# Editing an antibody Fv against an Enterococcus heavy metal-binding domain-containing protein

A tyrosine, flanked by a lysine and an aspartate in a helix near the N-terminus, marks the site studied here. The target was a heavy metal-binding domain-containing protein from Enterococcus, possibly one domain of it, and the binder was an antibody Fv. All structures and binding outcomes below were computed rather than measured.

Target sequence: MRRFDDKYDEGKEAARRMKEIILSTGNINRSYVVRDVIYVAEKFTVDLFDAEVNVDEAMDAAKVHLQEKAARYGADAVINCHFDHEHHTENGQTHSQIFAYGTVVQFIQSTIGG

Starting design: VH: QVQLQESGPGLVAPSQSLSITCTVSGFSLTDYDVNWVRQPPGKGLEWLGMISYDGNTYYNSALKSRLSISKDNSKSQVFLKMNSLHTDDTARYYCARSYNGVMDYWGQGTTLTVSS VL: DIVLTQSPASLSASVGETVTITCRASGNLDVDLAWYQQKQGKSPQLLVYYILFLADGVPSRFSGSGSGTQYSLKINSLQPDDFGSYYCQHEEDGISTFGGGTKLEIK

Predicted complex (target, then binder):
Amino acid sequence: MRRFDDKYDEGKEAARRMKEIILSTGNINRSYVVRDVIYVAEKFTVDLFDAEVNVDEAMDAAKVHLQEKAARYGADAVINCHFDHEHHTENGQTHSQIFAYGTVVQFIQSTIGG
Amino acid sequence: QVQLQESGPGLVAPSQSLSITCTVSGFSLTDYDVNWVRQPPGKGLEWLGMISYDGNTYYNSALKSRLSISKDNSKSQVFLKMNSLHTDDTARYYCARSYNGVMDYWGQGTTLTVSS
Amino acid sequence: DIVLTQSPASLSASVGETVTITCRASGNLDVDLAWYQQKQGKSPQLLVYYILFLADGVPSRFSGSGSGTQYSLKINSLQPDDFGSYYCQHEEDGISTFGGGTKLEIK
């Protein structure tokens, strides 16, 4: 007999599927249907251009957030992704943000004449 | 109402052995794993080992020669034994339930002081 | 064995600020990365599991993210109850390891 806890077993599979959602800054060589356009904003209290800031961590946060939202559609990919950044200073404190958006798609099985 | 509660000796002399019992309720030891984790005063968490729902044991490789974990499913008890105690083993000892490595419920911990 | 390196080791912040705590792994983790919160004098409590899912009762101002070897815990709009220590944890084949911890203090 195997133990079973739906929250952790289903959650692990959901996390894996989310990690496998493809992000592309262009198109993708698969047949698909479009489900929606999604967008995220990641906000930070640091200057992303500071030499001591690891911008890869900030970009990874935006990418994971796109995958998280896309997962709600049963997505296989987010295509035509775009990433923009902005910063400003308010009350002597620098605020930075990364906007990201893209098209949520689900792959479909190609119909072939054979 | 998942609960775990540790019970141990409190004070032990160096070179002696530690025995701590984790008594659980609200779940079966045949359905979930139980971990032992310690925390020296003012320091971080250190994983000691785990006994799985099916009875396999896994240990922190640095401590494996001194550790033994066992359980009694019918009594809802998990046991930690540690031999050859040093003053560096002074810490708060926790048991924690886990599933797929996720430690979702923790006991309150019991303090062990190793001192002559 | 996977080593988890947390940064910063300590952090001072004010109520209402947003903070990010990082956990770097020495190798890829699949999805087996969790975060625990430990308030002064209390037991650790599960906060986030499988990188991004919030444990029951955890407010939505907490979020986890990451992939590969880079993972983060973000706390938006800090509340007084959020001060304490935070630990990342990985499990693989029955073996668990914790990061060194991050202490979050009131400024």

Binder residues are labelled VH or VL and numbered sequentially along each chain; unlabelled residues belong to the target. Each candidate was built on and compared with the baseline, the best design up to that point.

## 1. VL 49 and VL 50

With VL tyrosine 49 to valine and VL tyrosine 50 to threonine, the binder was predicted to be far weaker than the baseline. Framework VL Tyr49 had rested against Lys7 and Tyr8. In CDR-L2, VL Tyr50 had covered Tyr8, Gly11 and Lys12 and hydrogen-bonded to the Tyr8 backbone. No reliable binding mode emerged, perhaps because short branched side chains could not replace the rings along the helix.

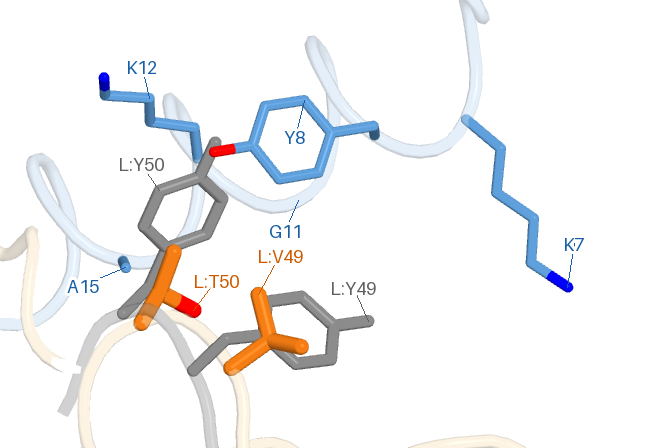
VL tyrosine 49 to valine and VL tyrosine 50 to threonine near Tyr8, Gly11 and Lys12, with old side chains gray, new ones orange and target residues blue. These views use one predicted model apiece and draw its polar contacts as dashes; the discussion ignores those that don't recur across predictions.

## 2. VH 31, VL 31 and VL 96

The mutant combining VH aspartate 31 to serine, VL valine 31 to isoleucine and VL serine 96 to proline looked like an improvement in the prediction. In CDR-L1, VL Ile31 kept the valine's packing on Lys12 and Arg16 but not Ala15. VH 31 went from grazing Arg3 to grazing Phe4, and VL 96 had no stable contact in either form. In the framework, VL Thr22 gained a hydrogen bond to Glu57, and the VL Gly66 backbone one to Asp60. No edit could be credited alone, and all three entered the baseline.

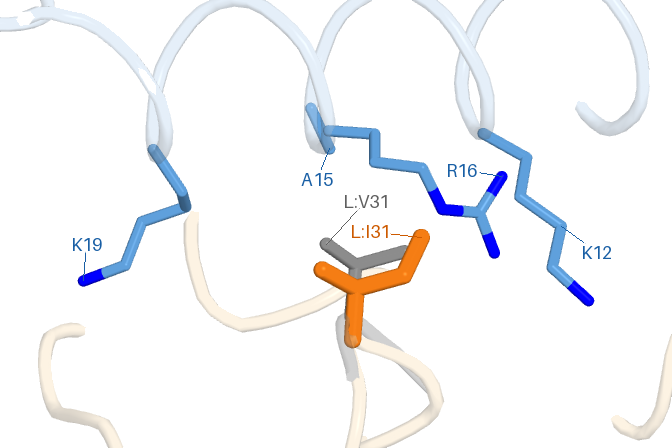
VL valine 31 to isoleucine beside Lys12, Ala15, Arg16 and Lys19.

## 3. VH 31 and VH 99

The form carrying VH serine 31 to isoleucine and VH tyrosine 99 to histidine was predicted to grip far less tightly. It could not be placed dependably on the target. VH Ser31 had only brushed Phe4, whereas VH Tyr99 in CDR-H3 had packed against Phe4, Tyr8 and Asp9 and hydrogen-bonded to Asp9. Shrinking that ring was the likelier cause, although the isoleucine may have contributed.

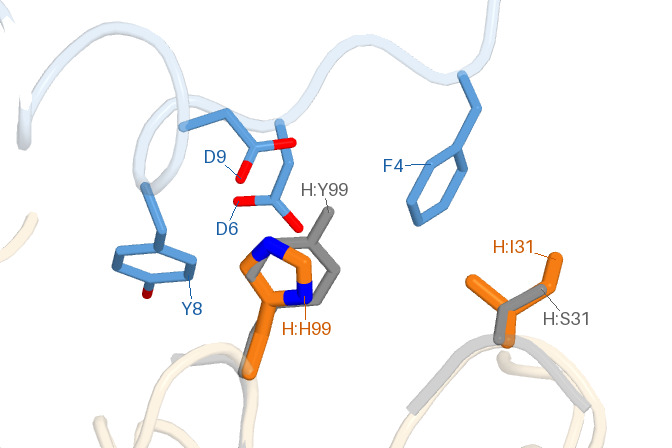
VH tyrosine 99 to histidine and VH serine 31 to isoleucine, overlaid on the earlier pose near Phe4, Tyr8 and Asp9.

## 4. VH 100 and VL 30

With VH asparagine 100 to aspartate and VL aspartate 30 to serine, predicted binding was comparable to the baseline. VH 100 traded a hydrogen bond to Asp9 for a like charge beside it, and VL 30 lost its salt bridge to Arg16. Both changes appeared unfavorable, so the contacts did not explain the tie. Neither was kept.

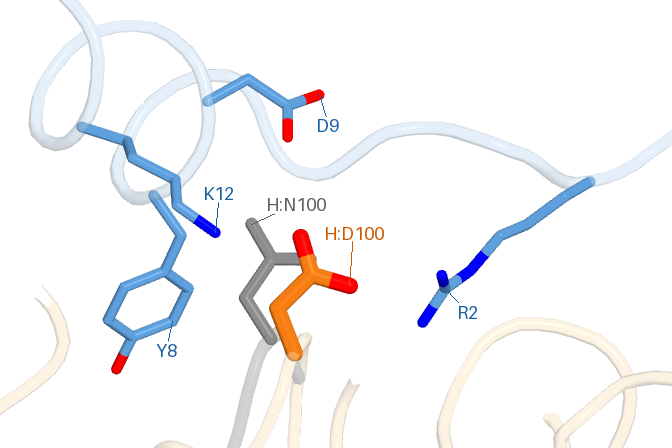
VH asparagine 100 to aspartate among Arg2, Tyr8, Asp9 and Lys12.

## 5. VH 31, VL 50 and VL 56

Combining VH serine 31 to isoleucine, VL tyrosine 50 to glutamine and VL aspartate 56 to tryptophan looked like a large step backward in the prediction. No credible pose was found. The edits removed the ring over Tyr8, Gly11 and Lys12 and the VL Asp56 salt bridge to Lys7, and added bulk near Phe4. Their effects could not be separated.

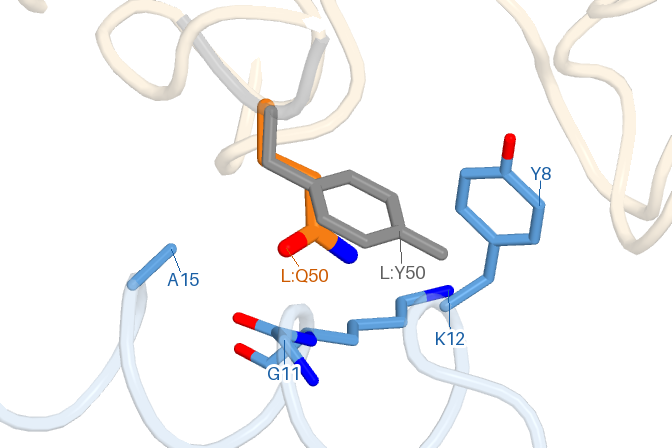
VL tyrosine 50 to glutamine, overlaid on the earlier pose near Tyr8, Gly11, Lys12 and Ala15.

## 6. VH 32

The VH tyrosine 32 to tryptophan form was expected to grip about as tightly as the baseline. This CDR-H1 tyrosine had no persistent contact in the current baseline, while the larger indole reached Tyr8. The added packing brought no evident benefit, and the tyrosine stayed.

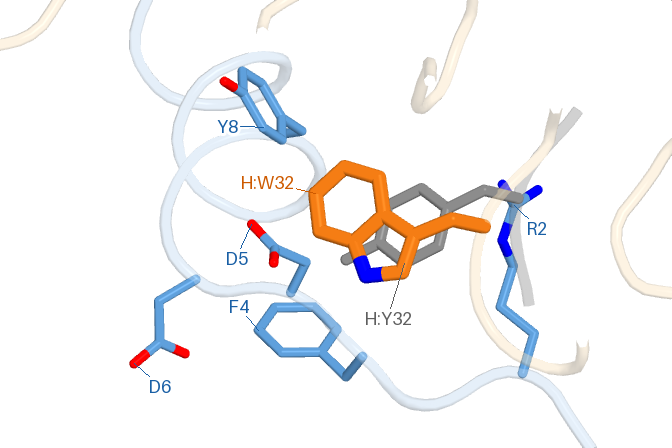
VH tyrosine 32 to tryptophan near Phe4, Asp5 and Tyr8.

## 7. VH 100 and VL 52

With VH asparagine 100 to aspartate and VL leucine 52 to tyrosine, the binder was predicted to be stronger. VL Tyr52 retained the leucine's contacts with Met18 and Val64 and added Ala15, plausibly covering this nonpolar patch more fully. VH Asp100 again lost the hydrogen bond and lay close to Asp9, but now formed a salt bridge with Arg2. VL Asp30 gained a salt bridge to Lys19, while VL Phe53 left Met18. Both edits were carried forward, with their separate contributions unresolved.

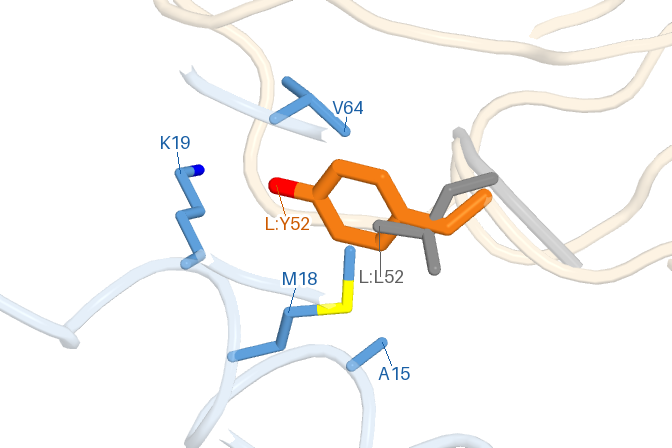
VL leucine 52 to tyrosine beside Ala15, Met18, Lys19 and Val64.

## 8. VL 53

The VL phenylalanine 53 to methionine mutant was a predicted improvement. The phenylalanine had lain across Gly11, Ala14 and Ala15; methionine touched only Ala15. VL Tyr52 gained packing on Lys19, and VL Tyr50 lost its hydrogen bond to the Tyr8 backbone. A less bulky side chain may have let CDR-L2 settle better against the helix, though the contacts alone did not establish this. Methionine joined the baseline.

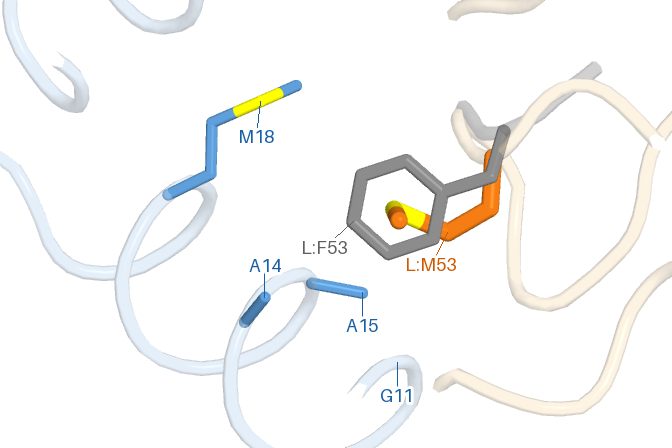
VL phenylalanine 53 to methionine beside Gly11, Ala14, Ala15 and Met18.

## 9. VH 30, VL 31 and VL 52

The form with VH threonine 30 to tyrosine, VL isoleucine 31 to glutamine and VL tyrosine 52 to isoleucine was predicted to hold the target much less tightly. Its placement was uncertain. VL Ile31 had packed on Lys12, Ala15 and Arg16, and VL Tyr52 on Ala15, Met18, Lys19 and Val64, so polarity at one position and a smaller side chain at the other may have loosened the fit. VH Thr30 had only skimmed Met1 and Arg2.

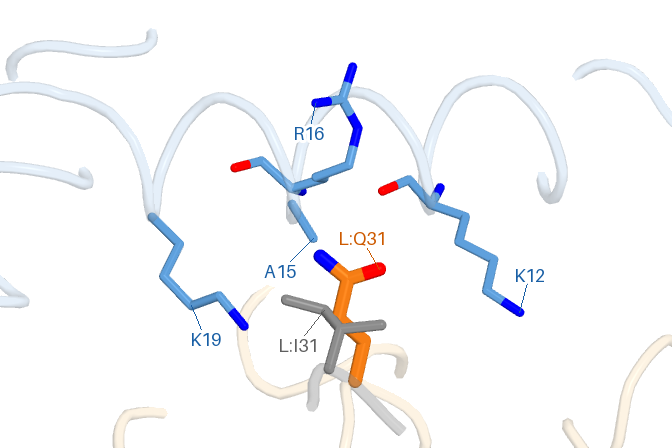
VL isoleucine 31 to glutamine near Lys12, Ala15, Arg16 and Lys19.

## 10. VH 32

With VH tyrosine 32 to glutamine, the binder was predicted to match the baseline. Here the tyrosine had both packed on and hydrogen-bonded to Asp5; glutamine kept only the bond. Nearby contacts rearranged: VH Tyr53 and VH Tyr99 moved from Arg2 to Arg3, which lost VH Ser31 but formed a salt bridge with VH Asp33. A ring at VH 32 appeared dispensable, but the edit was not adopted.

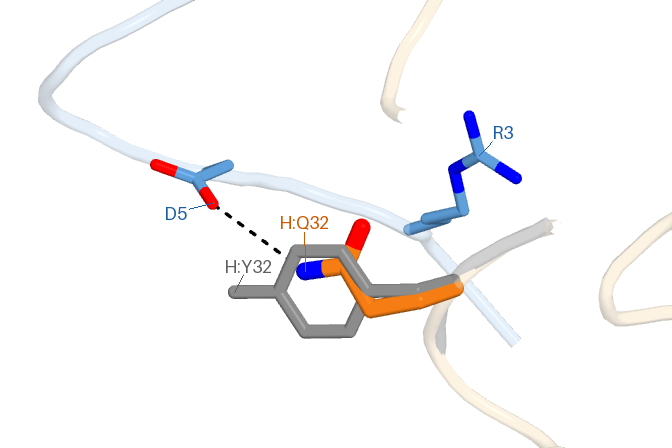
VH tyrosine 32 to glutamine beside Arg3 and Asp5.

## 11. VL 50

The VL tyrosine 50 to isoleucine mutant was a major predicted setback. Isoleucine still touched Tyr8, Gly11 and Lys12, but the pose shifted. VH Asp100 moved onto Tyr8 and VH Val102 onto Phe4, while CDR-H1 and CDR-H2 lost packing on Arg2, Arg3 and Asp5. This edit isolated VL 50, and suggested that a flat ring over the glycine, which has no side chain, helped orient the whole Fv.

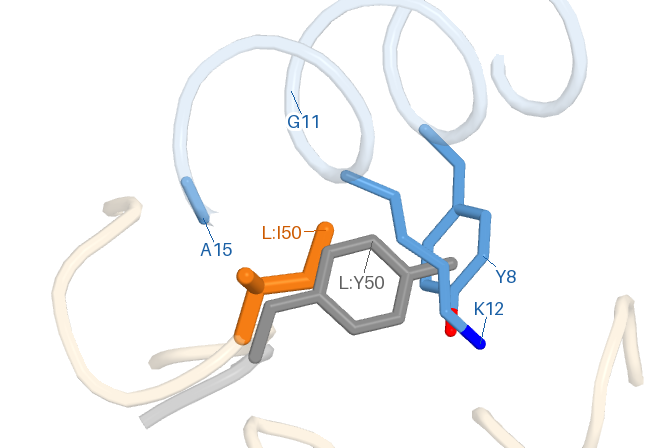
VL tyrosine 50 to isoleucine beside Tyr8, Gly11, Lys12 and Ala15.

## 12. VL 50 and VL 52

The form bearing VL tyrosine 50 to aspartate and VL tyrosine 52 to valine had a far weaker predicted grip, and no trustworthy pose. Both rings that had covered the helix from Tyr8 to Lys19 were gone. Aspartate could in principle pair with Lys12, but charge seemed unable to replace that packing.

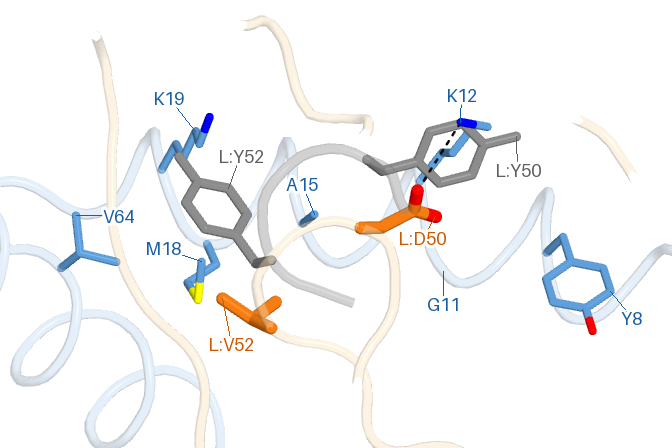
VL tyrosine 50 to aspartate and VL tyrosine 52 to valine near Tyr8, Gly11, Lys12, Met18 and Val64.

## 13. VH 98, VL 31 and VL 53

With VH serine 98 to alanine, VL isoleucine 31 to valine and VL methionine 53 to phenylalanine, the binder was predicted to be weaker. VH 98 made no lasting contact either way, and VL Val31 touched the same residues as isoleucine. VL Phe53 regained Gly11 and Ala14, and the VL Tyr50 hydrogen bond to the Tyr8 backbone returned, while contacts with Arg2, Arg3 and Glu57 were lost. The result agreed with candidate 8 in favoring methionine, without isolating it.

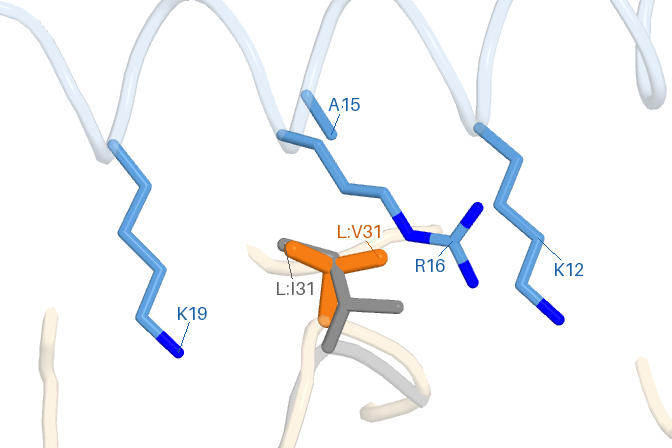
VL isoleucine 31 to valine beside Lys12, Ala15, Arg16 and Lys19.

## 14. VL 53

The VL methionine 53 to histidine mutant made little predicted difference. Histidine kept Ala15, packed on Gly11 and hydrogen-bonded to its backbone. VL Ser65 gained a hydrogen bond to Asp60, and VH Ser31 left Arg3. Since histidine is also smaller than phenylalanine, size may have mattered more here than polarity. Methionine was retained.

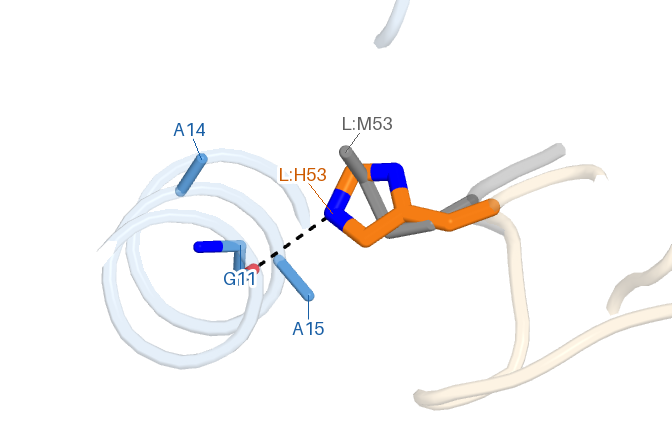
VL methionine 53 to histidine beside Gly11, Ala14 and Ala15.

## 15. VH 53

The VH tyrosine 53 to serine form was expected to bind about as tightly as the baseline. This CDR-H2 residue lost its packing on Arg2, while VL Ser65 gained a hydrogen bond to Asp60. Contact with the terminal loop at this point appeared to contribute little. The baseline was unchanged.

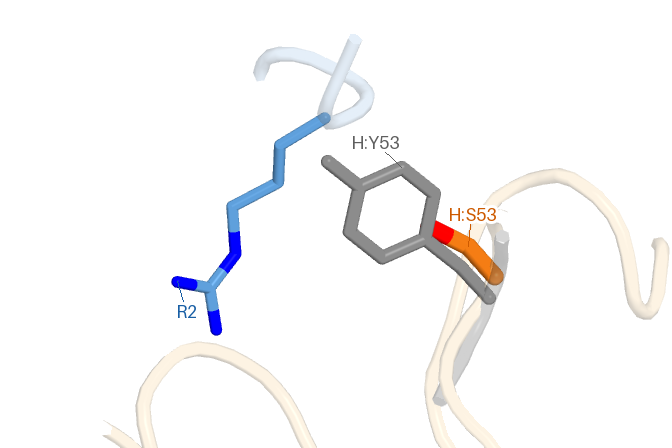
VH tyrosine 53 to serine near Arg2.

## 16. VH 99, VL 50 and VL 52

With VH tyrosine 99 to histidine, VL tyrosine 50 to valine and VL tyrosine 52 to arginine, predicted binding was far weaker. VH His99 kept the hydrogen bond to Asp9 but lost the one to the Asp5 backbone, along with packing on Arg2 and Asp9. VL Arg52 held Met18 and formed a salt bridge with Glu68, leaving Ala15, Lys19 and Val64. VL Val50 touched the same residues as tyrosine, yet the pose shifted, as it had with isoleucine there.

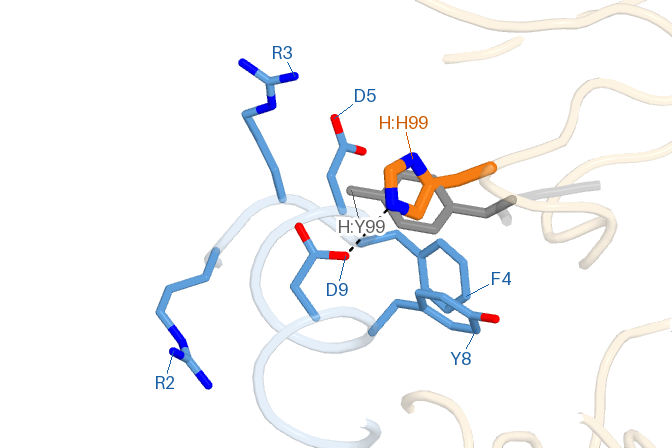
VH tyrosine 99 to histidine among Arg2, Phe4, Asp5, Tyr8 and Asp9.

## 17. VH 99 and VL 52

The mutant pairing VH tyrosine 99 to arginine with VL tyrosine 52 to glycine was a large step backward in the prediction. No convincing pose formed. Arginine might have complemented Asp5 and Asp9, but it lacked the ring that had packed on Phe4 and Tyr8, and glycine left nothing to cover Met18 and Val64. Either loss could have been responsible.

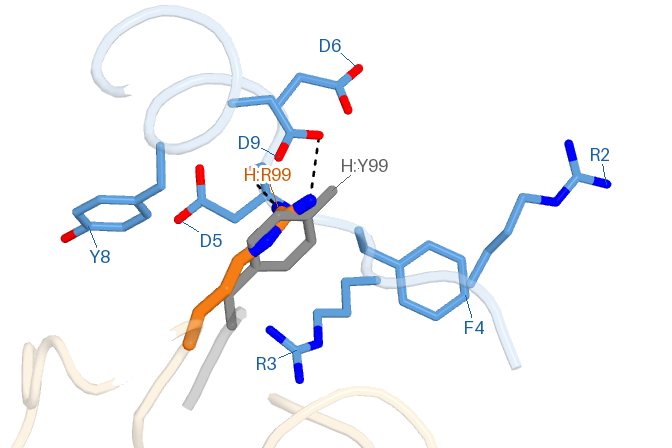
VH tyrosine 99 to arginine near Arg2, Phe4, Asp5, Tyr8 and Asp9.

## What the target wants from a binder

Candidate 8 was the best design overall, with a confidently modelled interface and far better predicted binding than the start. It carried VH Ser31, VH Asp100, VL Ile31, VL Tyr52, VL Met53 and VL Pro96.

Final design: VH: QVQLQESGPGLVAPSQSLSITCTVSGFSLTSYDVNWVRQPPGKGLEWLGMISYDGNTYYNSALKSRLSISKDNSKSQVFLKMNSLHTDDTARYYCARSYDGVMDYWGQGTTLTVSS VL: DIVLTQSPASLSASVGETVTITCRASGNLDIDLAWYQQKQGKSPQLLVYYIYMLADGVPSRFSGSGSGTQYSLKINSLQPDDFGSYYCQHEEDGIPTFGGGTKLEIK

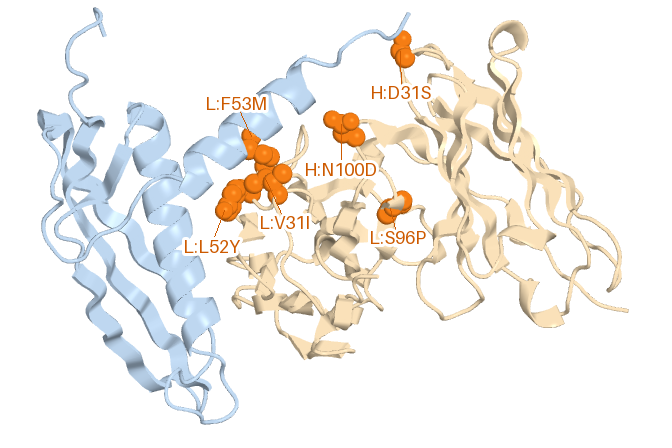
The final complex, with the target pale blue, the binder pale orange and side chains that differ from the start as orange spheres.

The predictions favored aromatic coverage of the helix bearing Tyr8. The clearest case was tyrosine at VL 50, over Tyr8, Gly11 and Lys12. They also favored tyrosine at VH 99, against Phe4, Asp5, Tyr8 and Asp9, and at VL 52, across Ala15, Met18, Lys19 and Val64, though those positions were only edited in combination. Near Ala15, they favored methionine or histidine over phenylalanine at VL 53, and were consistent with a branched nonpolar residue at VL 31.

Around this core, the favored design placed aspartates at VL 30, VL 32 and VL 56 against Arg16 and Lys19, Lys12, and Lys7, respectively. Its VL framework also reached Glu42 to Thr45, Glu57 and Asp60. VH 32 and VH 53 tolerated the replacements tried.

The predictions argued against exchanging the central tyrosines for small, branched or charged residues, even when a salt bridge resulted. Extra contacts alone did not ensure better predicted binding, and edits that displaced the Fv fared poorly.